# Designing a minibinder against an LprI-like domain protein

The target is the lysozyme inhibitor LprI-like N-terminal domain-containing protein.

Target sequence: MIRLVAAVALLATPVMAQELQYTDRVTQNCLEGAESYGTKIDCAGASAGQCMDDTPGGSSTVGMGGCLERELAYWDGLLNSHYKAAMAQAKSLDADRPASMKDLPGAATALRDMQRAWIPFRDKACAYEASLWSGGTGQGPAALSCLLQQTAKQALTLEPWG

Starting binder sequence: SEEQIRIAKGQLRRALAQLDRQIAELEAALPGISPEVQAAVRPVLELIRELKAFIEQAMAENDLEGLREGQLQYMLLQFKIKKVQRAISAEQ

Co-folded model of the target and the binder:
Amino acid sequence: MIRLVAAVALLATPVMAQELQYTDRVTQNCLEGAESYGTKIDCAGASAGQCMDDTPGGSSTVGMGGCLERELAYWDGLLNSHYKAAMAQAKSLDADRPASMKDLPGAATALRDMQRAWIPFRDKACAYEASLWSGGTGQGPAALSCLLQQTAKQALTLEPWG
Amino acid sequence: SEEQIRIAKGQLRRALAQLDRQIAELEAALPGISPEVQAAVRPVLELIRELKAFIEQAMAENDLEGLREGQLQYMLLQFKIKKVQRAISAEQ
């Protein structure tokens, strides 16, 4: 009993894992202050950059990757939200078309087809960009930075009409 | 390999050109911003100059590990550069 507890304590020596100091607020605040697509796209990476500054080890490739993944998840969520709203607007627009135009592909079909083509394009474009590192330690962060930027651009492109 | 060095050097030539543009933009902005924002910008300018020198040396030596380190440091530095660019924009 007592010797077993001591052995478990020695085997259970804790490995101190660094917790990311991440918040969406930096990117969100930047977006709230931006008026144009151009200034809004400059906000992409703001939260990840602050995460790298605030996290012990945040400038290592592991820390960079973690911070970038967190902001990528933010932009993925925003893209999905904007896609849903844009699709609702597209369906409403299509329902208002004259009968003579109902045989043509509408806005809803075009939006769906574009997004379905865009996803694999983004993934392959970023895989190619990352592959130029040829397995160097920066390959992971390069892939995530590319995905973050591409996803942010698409999320902002699909921002619903006001 | 020779191909890895060639690719890394090509990417870093583009990075050097971008860093030159960023230096010019930041230096042009310095007179028009507050002393507080100037104090944030000046260390970033020094980091840019240091990184340029490191990259140029790695390119001259065909040092693949140095070239890869330069690419990684360039990626990190872009976040700091964009942060001070946002601070400048907020004052203008």

All structures and binding outcomes here are predictions drawn from modeled interfaces, not measurements.

## 1. Q71G, M75I, L76G and S89R

All four replacements lie in binder helix 3. In the starting design, the first reference, Gln71 touches target Trp133; Met75 touches target Met64, Trp133, Pro141 and Ala142; Leu76 touches target Ser59 and Met64; and Ser89 has no lasting partner.

The design ranks higher and becomes the reference. Ile75 keeps the methionine's contacts and adds target Gly138, Arg89 forms a salt bridge with target Asp42, and both glycines make little contact. Binder Gln11 and Tyr74 pick up target Leu132 and Trp133, respectively, while binder Gln4 leaves target Ser134. Better nonpolar fit and the new charge pair may both help, but their effects cannot be separated.

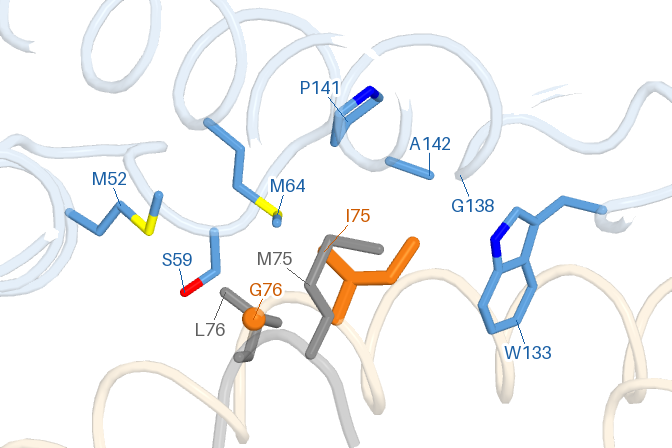
M75I and L76G near target Ser59, Met64, Trp133 and Pro141, with old side chains gray, new ones orange and target residues blue. Each close-up shows one of several predicted models, with close polar atoms joined by dashes; the text counts only contacts that most of the models share.

## 2. R89K

Binder Arg89, near the end of helix 3, pairs with target Asp42. With lysine, predicted binding is about the same, and the reference keeps arginine. Lys89 makes the same salt bridge, suggesting that either long, positively charged side chain serves here.

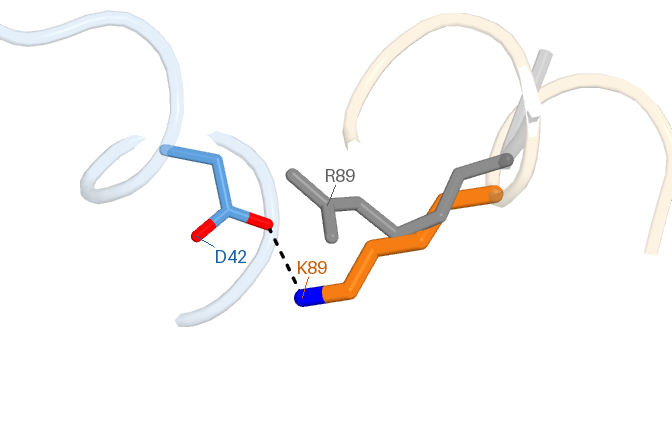
R89K beside target Asp42.

## 3. R86T

In helix 3, binder Arg86 hydrogen-bonds to the backbone of target Asp42 and rests against target Ala46. Threonine is predicted to weaken binding greatly and is not kept.

Thr86 only grazes Asp42, and a new contact between binder Lys82 and that target residue does not compensate. Threonine is probably too short to reproduce arginine's hydrogen bond and packing.

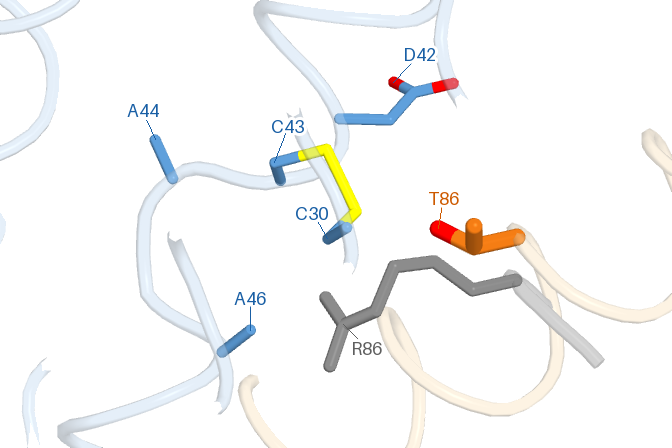
R86T with target Cys30, Asp42 and Ala46.

## 4. I75H

Binder Ile75 sits among target Met64, Trp133, Gly138, Pro141 and Ala142. The calculation disfavors histidine, so isoleucine stays.

His75 hydrogen-bonds to the target's Gly138 backbone but loses Met64. Hydrogen bonds also appear from binder Gln11 and Arg68 to target Ser134 and Thr137, respectively. In this largely nonpolar patch, hydrophobic fit seems to matter more than added polar contacts.

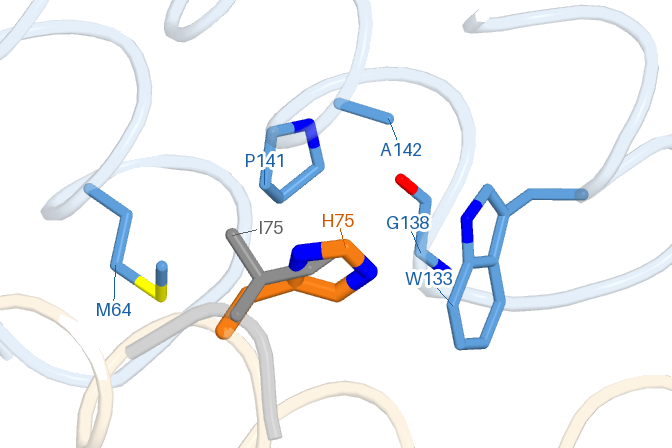
I75H among target Met64, Trp133, Gly138, Pro141 and Ala142.

## 5. Q11L

Gln11, in binder helix 1, lies against target Leu132 and Trp133. The leucine design ranks lower and is set aside.

Leu11 retains only the Leu132 contact, and binder Tyr74 also loses touch with target Trp133. The likely cost is poorer packing around the tryptophan: a more hydrophobic side chain does not necessarily fit a hydrophobic neighbor better.

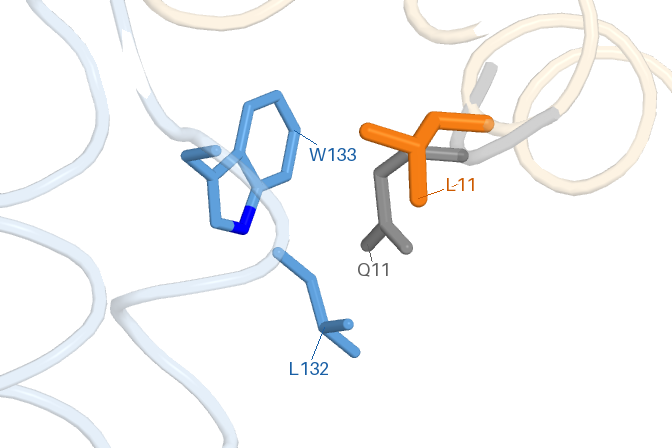
Q11L next to target Leu132 and Trp133.

## 6. I75F

Binder Ile75 spans the target patch from Met64 and Trp133 to Gly138, Pro141 and Ala142. The predicted effect of phenylalanine is negative, and the reference is unchanged.

Phe75 keeps target Pro141 and Ala142 and reaches Ser145, but gives up Met64, Trp133 and Gly138. Both rings tried here lose Met64, which suggests that the site suits a compact aliphatic shape.

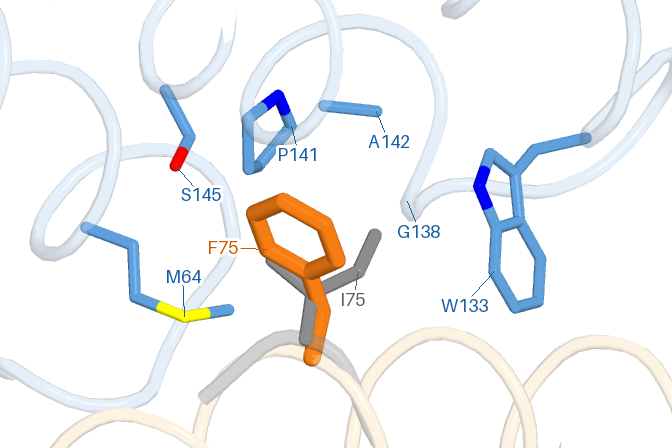
I75F with target Met64, Trp133, Pro141, Ala142 and Ser145.

## 7. A8I

Ala8, in binder helix 1, makes no consistent contact with the target. Isoleucine is predicted to strengthen binding and is carried into the reference.

Ile8 reaches target Trp133, as does binder Leu12. Binder Ile7 now meets target Leu132, and the backbone of binder Gln4 hydrogen-bonds to target Ser134. The larger side chain plausibly fills space beside the tryptophan and helps seat helix 1.

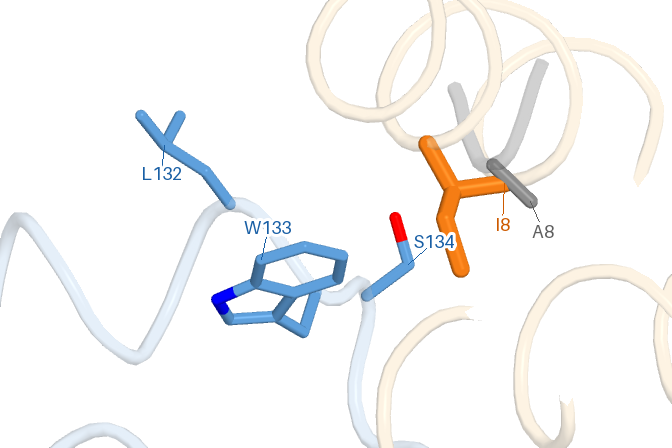
A8I beside target Leu132, Trp133 and Ser134.

## 8. R68H

From helix 3, binder Arg68 meets a target loop, hydrogen-bonding to the Ser134 backbone and touching Gly136. Histidine is favored by the calculation, and this design becomes the reference.

His68 makes the same contacts, so they do not explain the gain. One possibility is that a shorter side chain gives up less freedom of motion on binding.

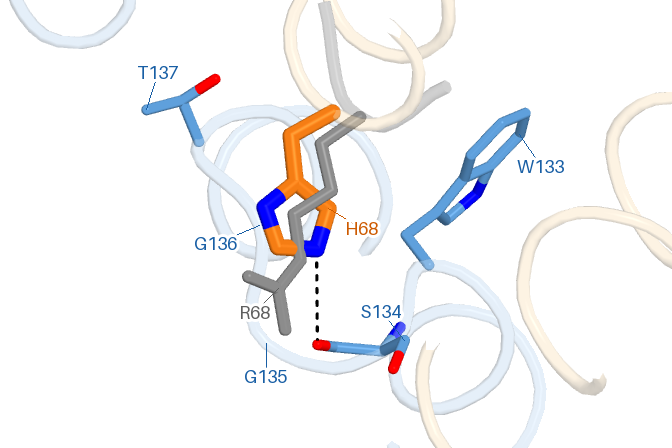
R68H along the target stretch from Trp133 to Thr137.

## 9. L72D, G76K, K80A and R89K

In binder helix 3, Leu72 contacts target Met64, Thr137 and Gly138, and Gly76 skims Met64. Binder Lys80 and Arg89 form salt bridges with target Asp53 and Asp42, respectively. The design is expected to be a much weaker binder and is dropped.

Asp72 hydrogen-bonds to target Thr137 and Gly138 but leaves Met64, as does binder Ile75. Lys76 reaches target Ser59 and Met64, and Lys89 keeps its salt bridge. Ala80 cannot pair with Asp53, and binder Lys83 loses its hydrogen bond to target Gln50. Since R89K alone is neutral, the cost probably lies among the other replacements, perhaps in lost packing and charge pairing.

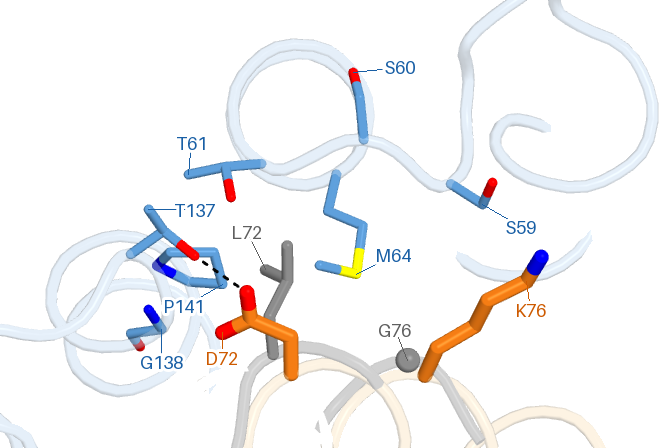
L72D and G76K near target Ser59, Met64, Thr137 and Gly138.

## 10. F79E

Phe79, in binder helix 3, covers target Gly45, Gly49, Met52 and Leu68. The glutamate design ranks far lower, so phenylalanine remains.

Glu79 touches the glycines but neither Met52 nor Leu68, while binder Lys82 gains a hydrogen bond to the target's Ala44 backbone. Glycines leave a helix surface open to a broad ring, and a charged group is probably costly to bury there.

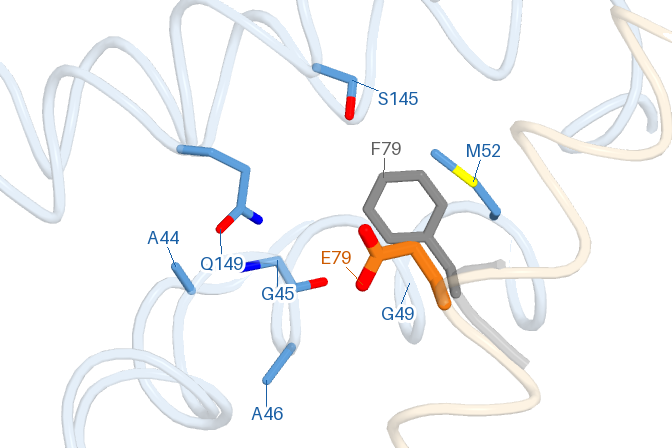
F79E facing target Gly45, Gly49 and Met52.

## 11. L72N

Binder Leu72 nestles against target Met64, Thr137 and Gly138. Asparagine is predicted to weaken binding and is not adopted.

Asn72 trades those contacts for a hydrogen bond to target Thr61, and binder Gln73 bonds to the target's Ser59 backbone. Binder Gln4 and His68 both lose target Ser134, and His68 also leaves Gly136. Leucine's nonpolar bulk may help hold the binder against this loop.

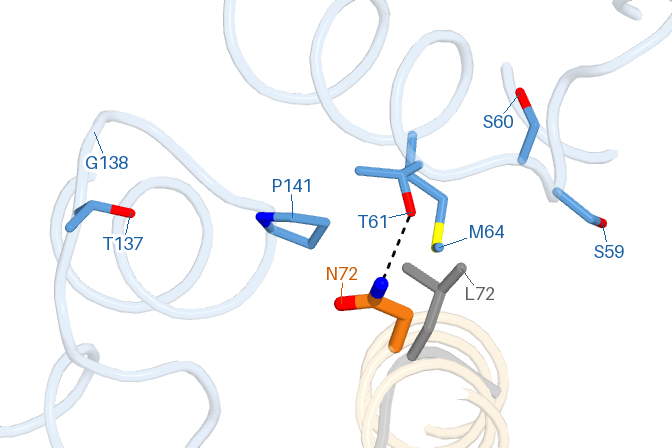
L72N with target Thr61, Met64, Thr137 and Gly138.

## 12. R14W, L72F, K80Y and R86K

Arg14, in binder helix 1, brushes target Leu132. In binder helix 3, Leu72 touches target Met64, Thr137 and Gly138, Lys80 pairs with target Asp53, and Arg86 meets target Asp42 and Ala46.

The calculation strongly disfavors the combination, and the reference stands. The binder cannot be placed reliably, so its new contacts are unknown. Added aromatic bulk and lost polar interactions are possible causes, but no single replacement can be blamed.

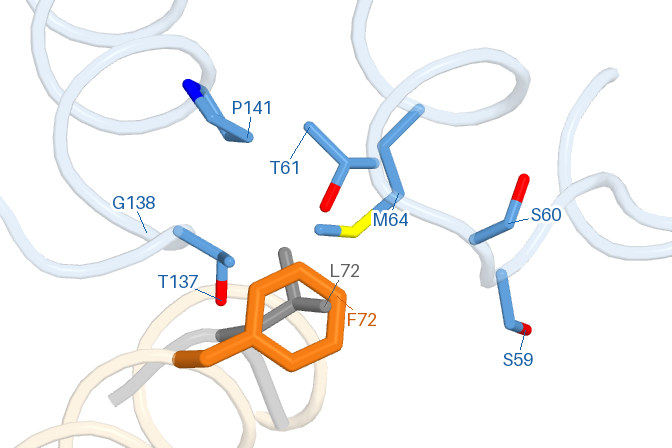
L72F near target Met64, Thr137, Gly138 and Pro141.

## 13. L12Y, L72T, F79M and R86W

Leu12, in binder helix 1, touches target Trp133. Along binder helix 3, Leu72 lies by target Met64, Thr137 and Gly138, Phe79 covers the target patch around Gly49 and Met52, and Arg86 engages target Asp42 and Ala46.

The predicted effect is strongly negative, and nothing is carried forward. The modeled arrangement is too uncertain to interpret, though disturbing several packing sites at once could account for the decline.

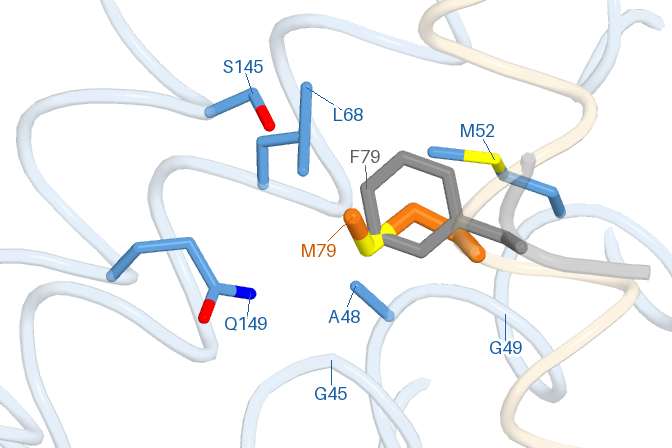
F79M among target Gly45, Gly49, Met52 and Leu68.

## 14. G71F, F79N, K82H and R86L

In binder helix 3, Gly71 and Lys82 lie at the fringes of target Trp133 and Gln149, respectively. Binder Phe79 contacts target Gly45, Gly49, Met52 and Leu68, and binder Arg86 contacts target Asp42 and Ala46.

This design ranks far below the reference and is discarded. No dependable binding geometry emerges. Removing Phe79 and Arg86 is a plausible cause, given the single replacements at those positions, but the other changes may contribute.

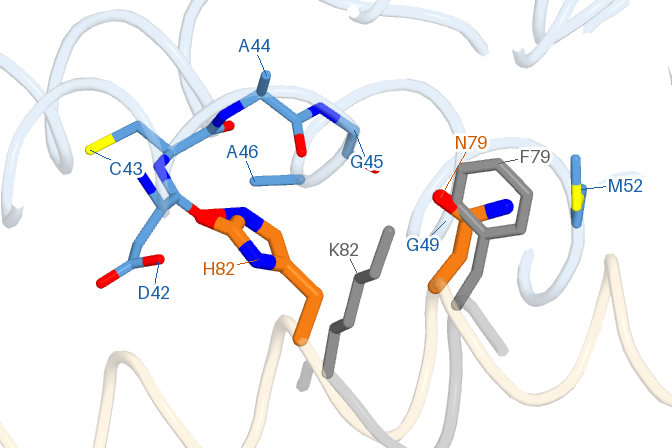
F79N and K82H near target Asp42, Gly45, Gly49 and Met52.

## 15. Q4R, Y74M, F79M and R86Q

Gln4, in binder helix 1, hydrogen-bonds with target Ser134. In binder helix 3, Tyr74 touches target Trp133, Phe79 covers target Gly45, Gly49, Met52 and Leu68, and Arg86 holds target Asp42 and Ala46. Together the replacements are predicted to weaken binding sharply, and none is kept.

Arg4 still bonds to Ser134, but Met74 has no stable partner, Met79 misses Leu68, and Gln86 shifts to target Cys30. Binder Gln11 and Ile75 lose target Trp133 and Met64, respectively, and binder Leu72 exchanges target Thr137 for Pro141. The cost may be spread across the interface.

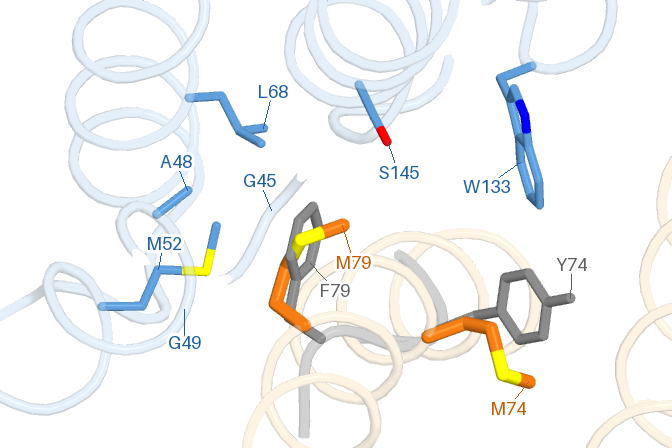
F79M and Y74M with target Gly49, Met52, Leu68 and Trp133.

## 16. I7V

Ile7, in binder helix 1, leans on target Leu132. The valine design ranks about level with the reference, which retains isoleucine. Val7 preserves the contact, so isoleucine's extra carbon appears to add little.

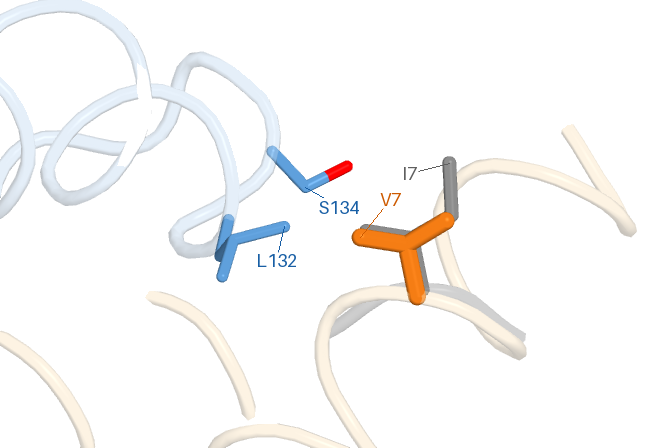
I7V beside target Leu132 and Ser134.

## 17. F79I

The ring of binder Phe79 lies across target Gly45, Gly49, Met52 and Leu68. With isoleucine, the design is expected to be a far weaker binder and is not retained.

Ile79 touches only Met52. Binder Leu72 gains target Pro141 and binder Lys82 gains target Asp42 and Ala44, but binder Lys83 loses target Gln50, and binder Arg89 no longer packs against Asp42. Hydrophobicity alone seems insufficient: the site probably needs the ring's reach and flat face.

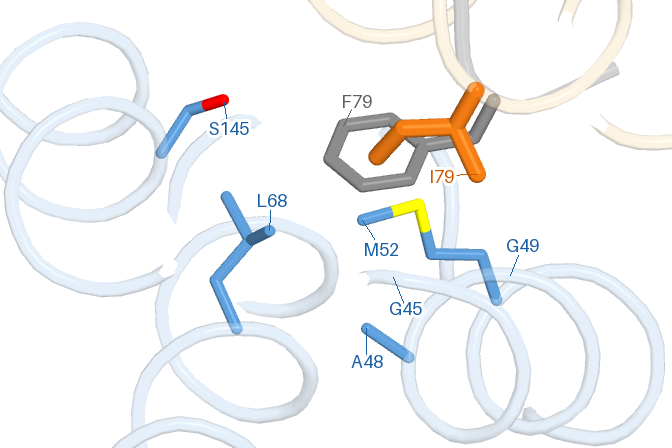
F79I facing target Gly45, Gly49, Met52 and Leu68.

## 18. Q11N

Binder Gln11 contacts target Leu132 and Trp133. Asparagine leaves predicted binding essentially unchanged, and glutamine stays in the reference. Unlike leucine, Asn11 keeps both contacts, suggesting that an amide of either length fits.

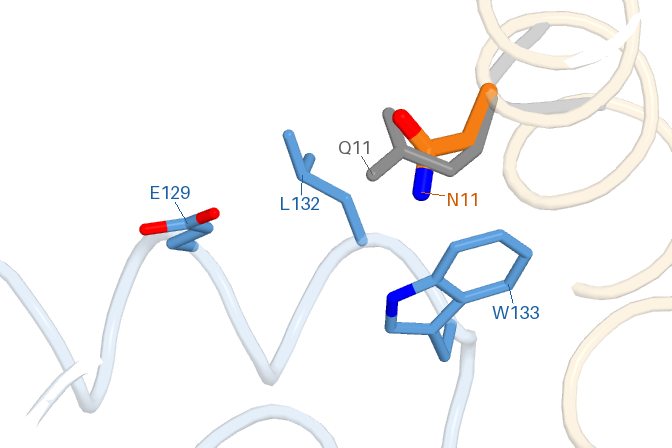
Q11N near target Glu129, Leu132 and Trp133.

## The final design

The best overall is design 8, which carries A8I, R68H, Q71G, M75I, L76G and S89R. It ranks far higher than the starting design, and its interface is predicted with confidence.

Final binder sequence: SEEQIRIIKGQLRRALAQLDRQIAELEAALPGISPEVQAAVRPVLELIRELKAFIEQAMAENDLEGLHEGGLQYIGLQFKIKKVQRAIRAEQ

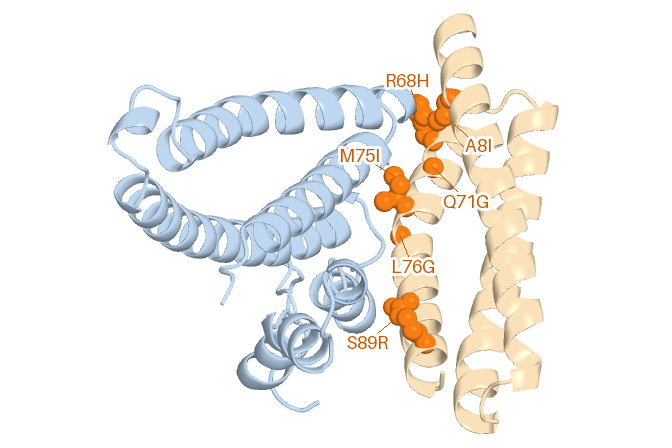
The whole final complex, with the target pale blue, the binder pale orange and side chains that differ from the start as orange spheres.

## What this target wants from a binder

The predictions favor a nonpolar center on binder helix 3: leucine at 72 against target Met64, compact isoleucine at 75 among target Met64, Trp133 and Pro141, and phenylalanine at 79 over target Gly45, Gly49, Met52 and Leu68.

Around target Leu132 and Trp133, they favor binder Ile8, supported by Leu12 and Tyr74, with isoleucine or valine at 7 and an amide at 11. At binder position 68, histidine is preferred to arginine beside the target's Ser134 loop.

Toward the end of helix 3, the favored design meets acidic target residues with basic side chains. Binder Arg86 reaches the backbone of target Asp42, while arginine or lysine at 89 pairs with its charge. Binder Lys80 and Lys83 pair with target Asp53, though neither is tested alone.

The predictions argue against glutamate or isoleucine at 79 and threonine at 86 most strongly, and also against rings at 75, a small polar residue at 72 and leucine at 11. In these designs, new hydrogen bonds do not make up for lost packing at the center.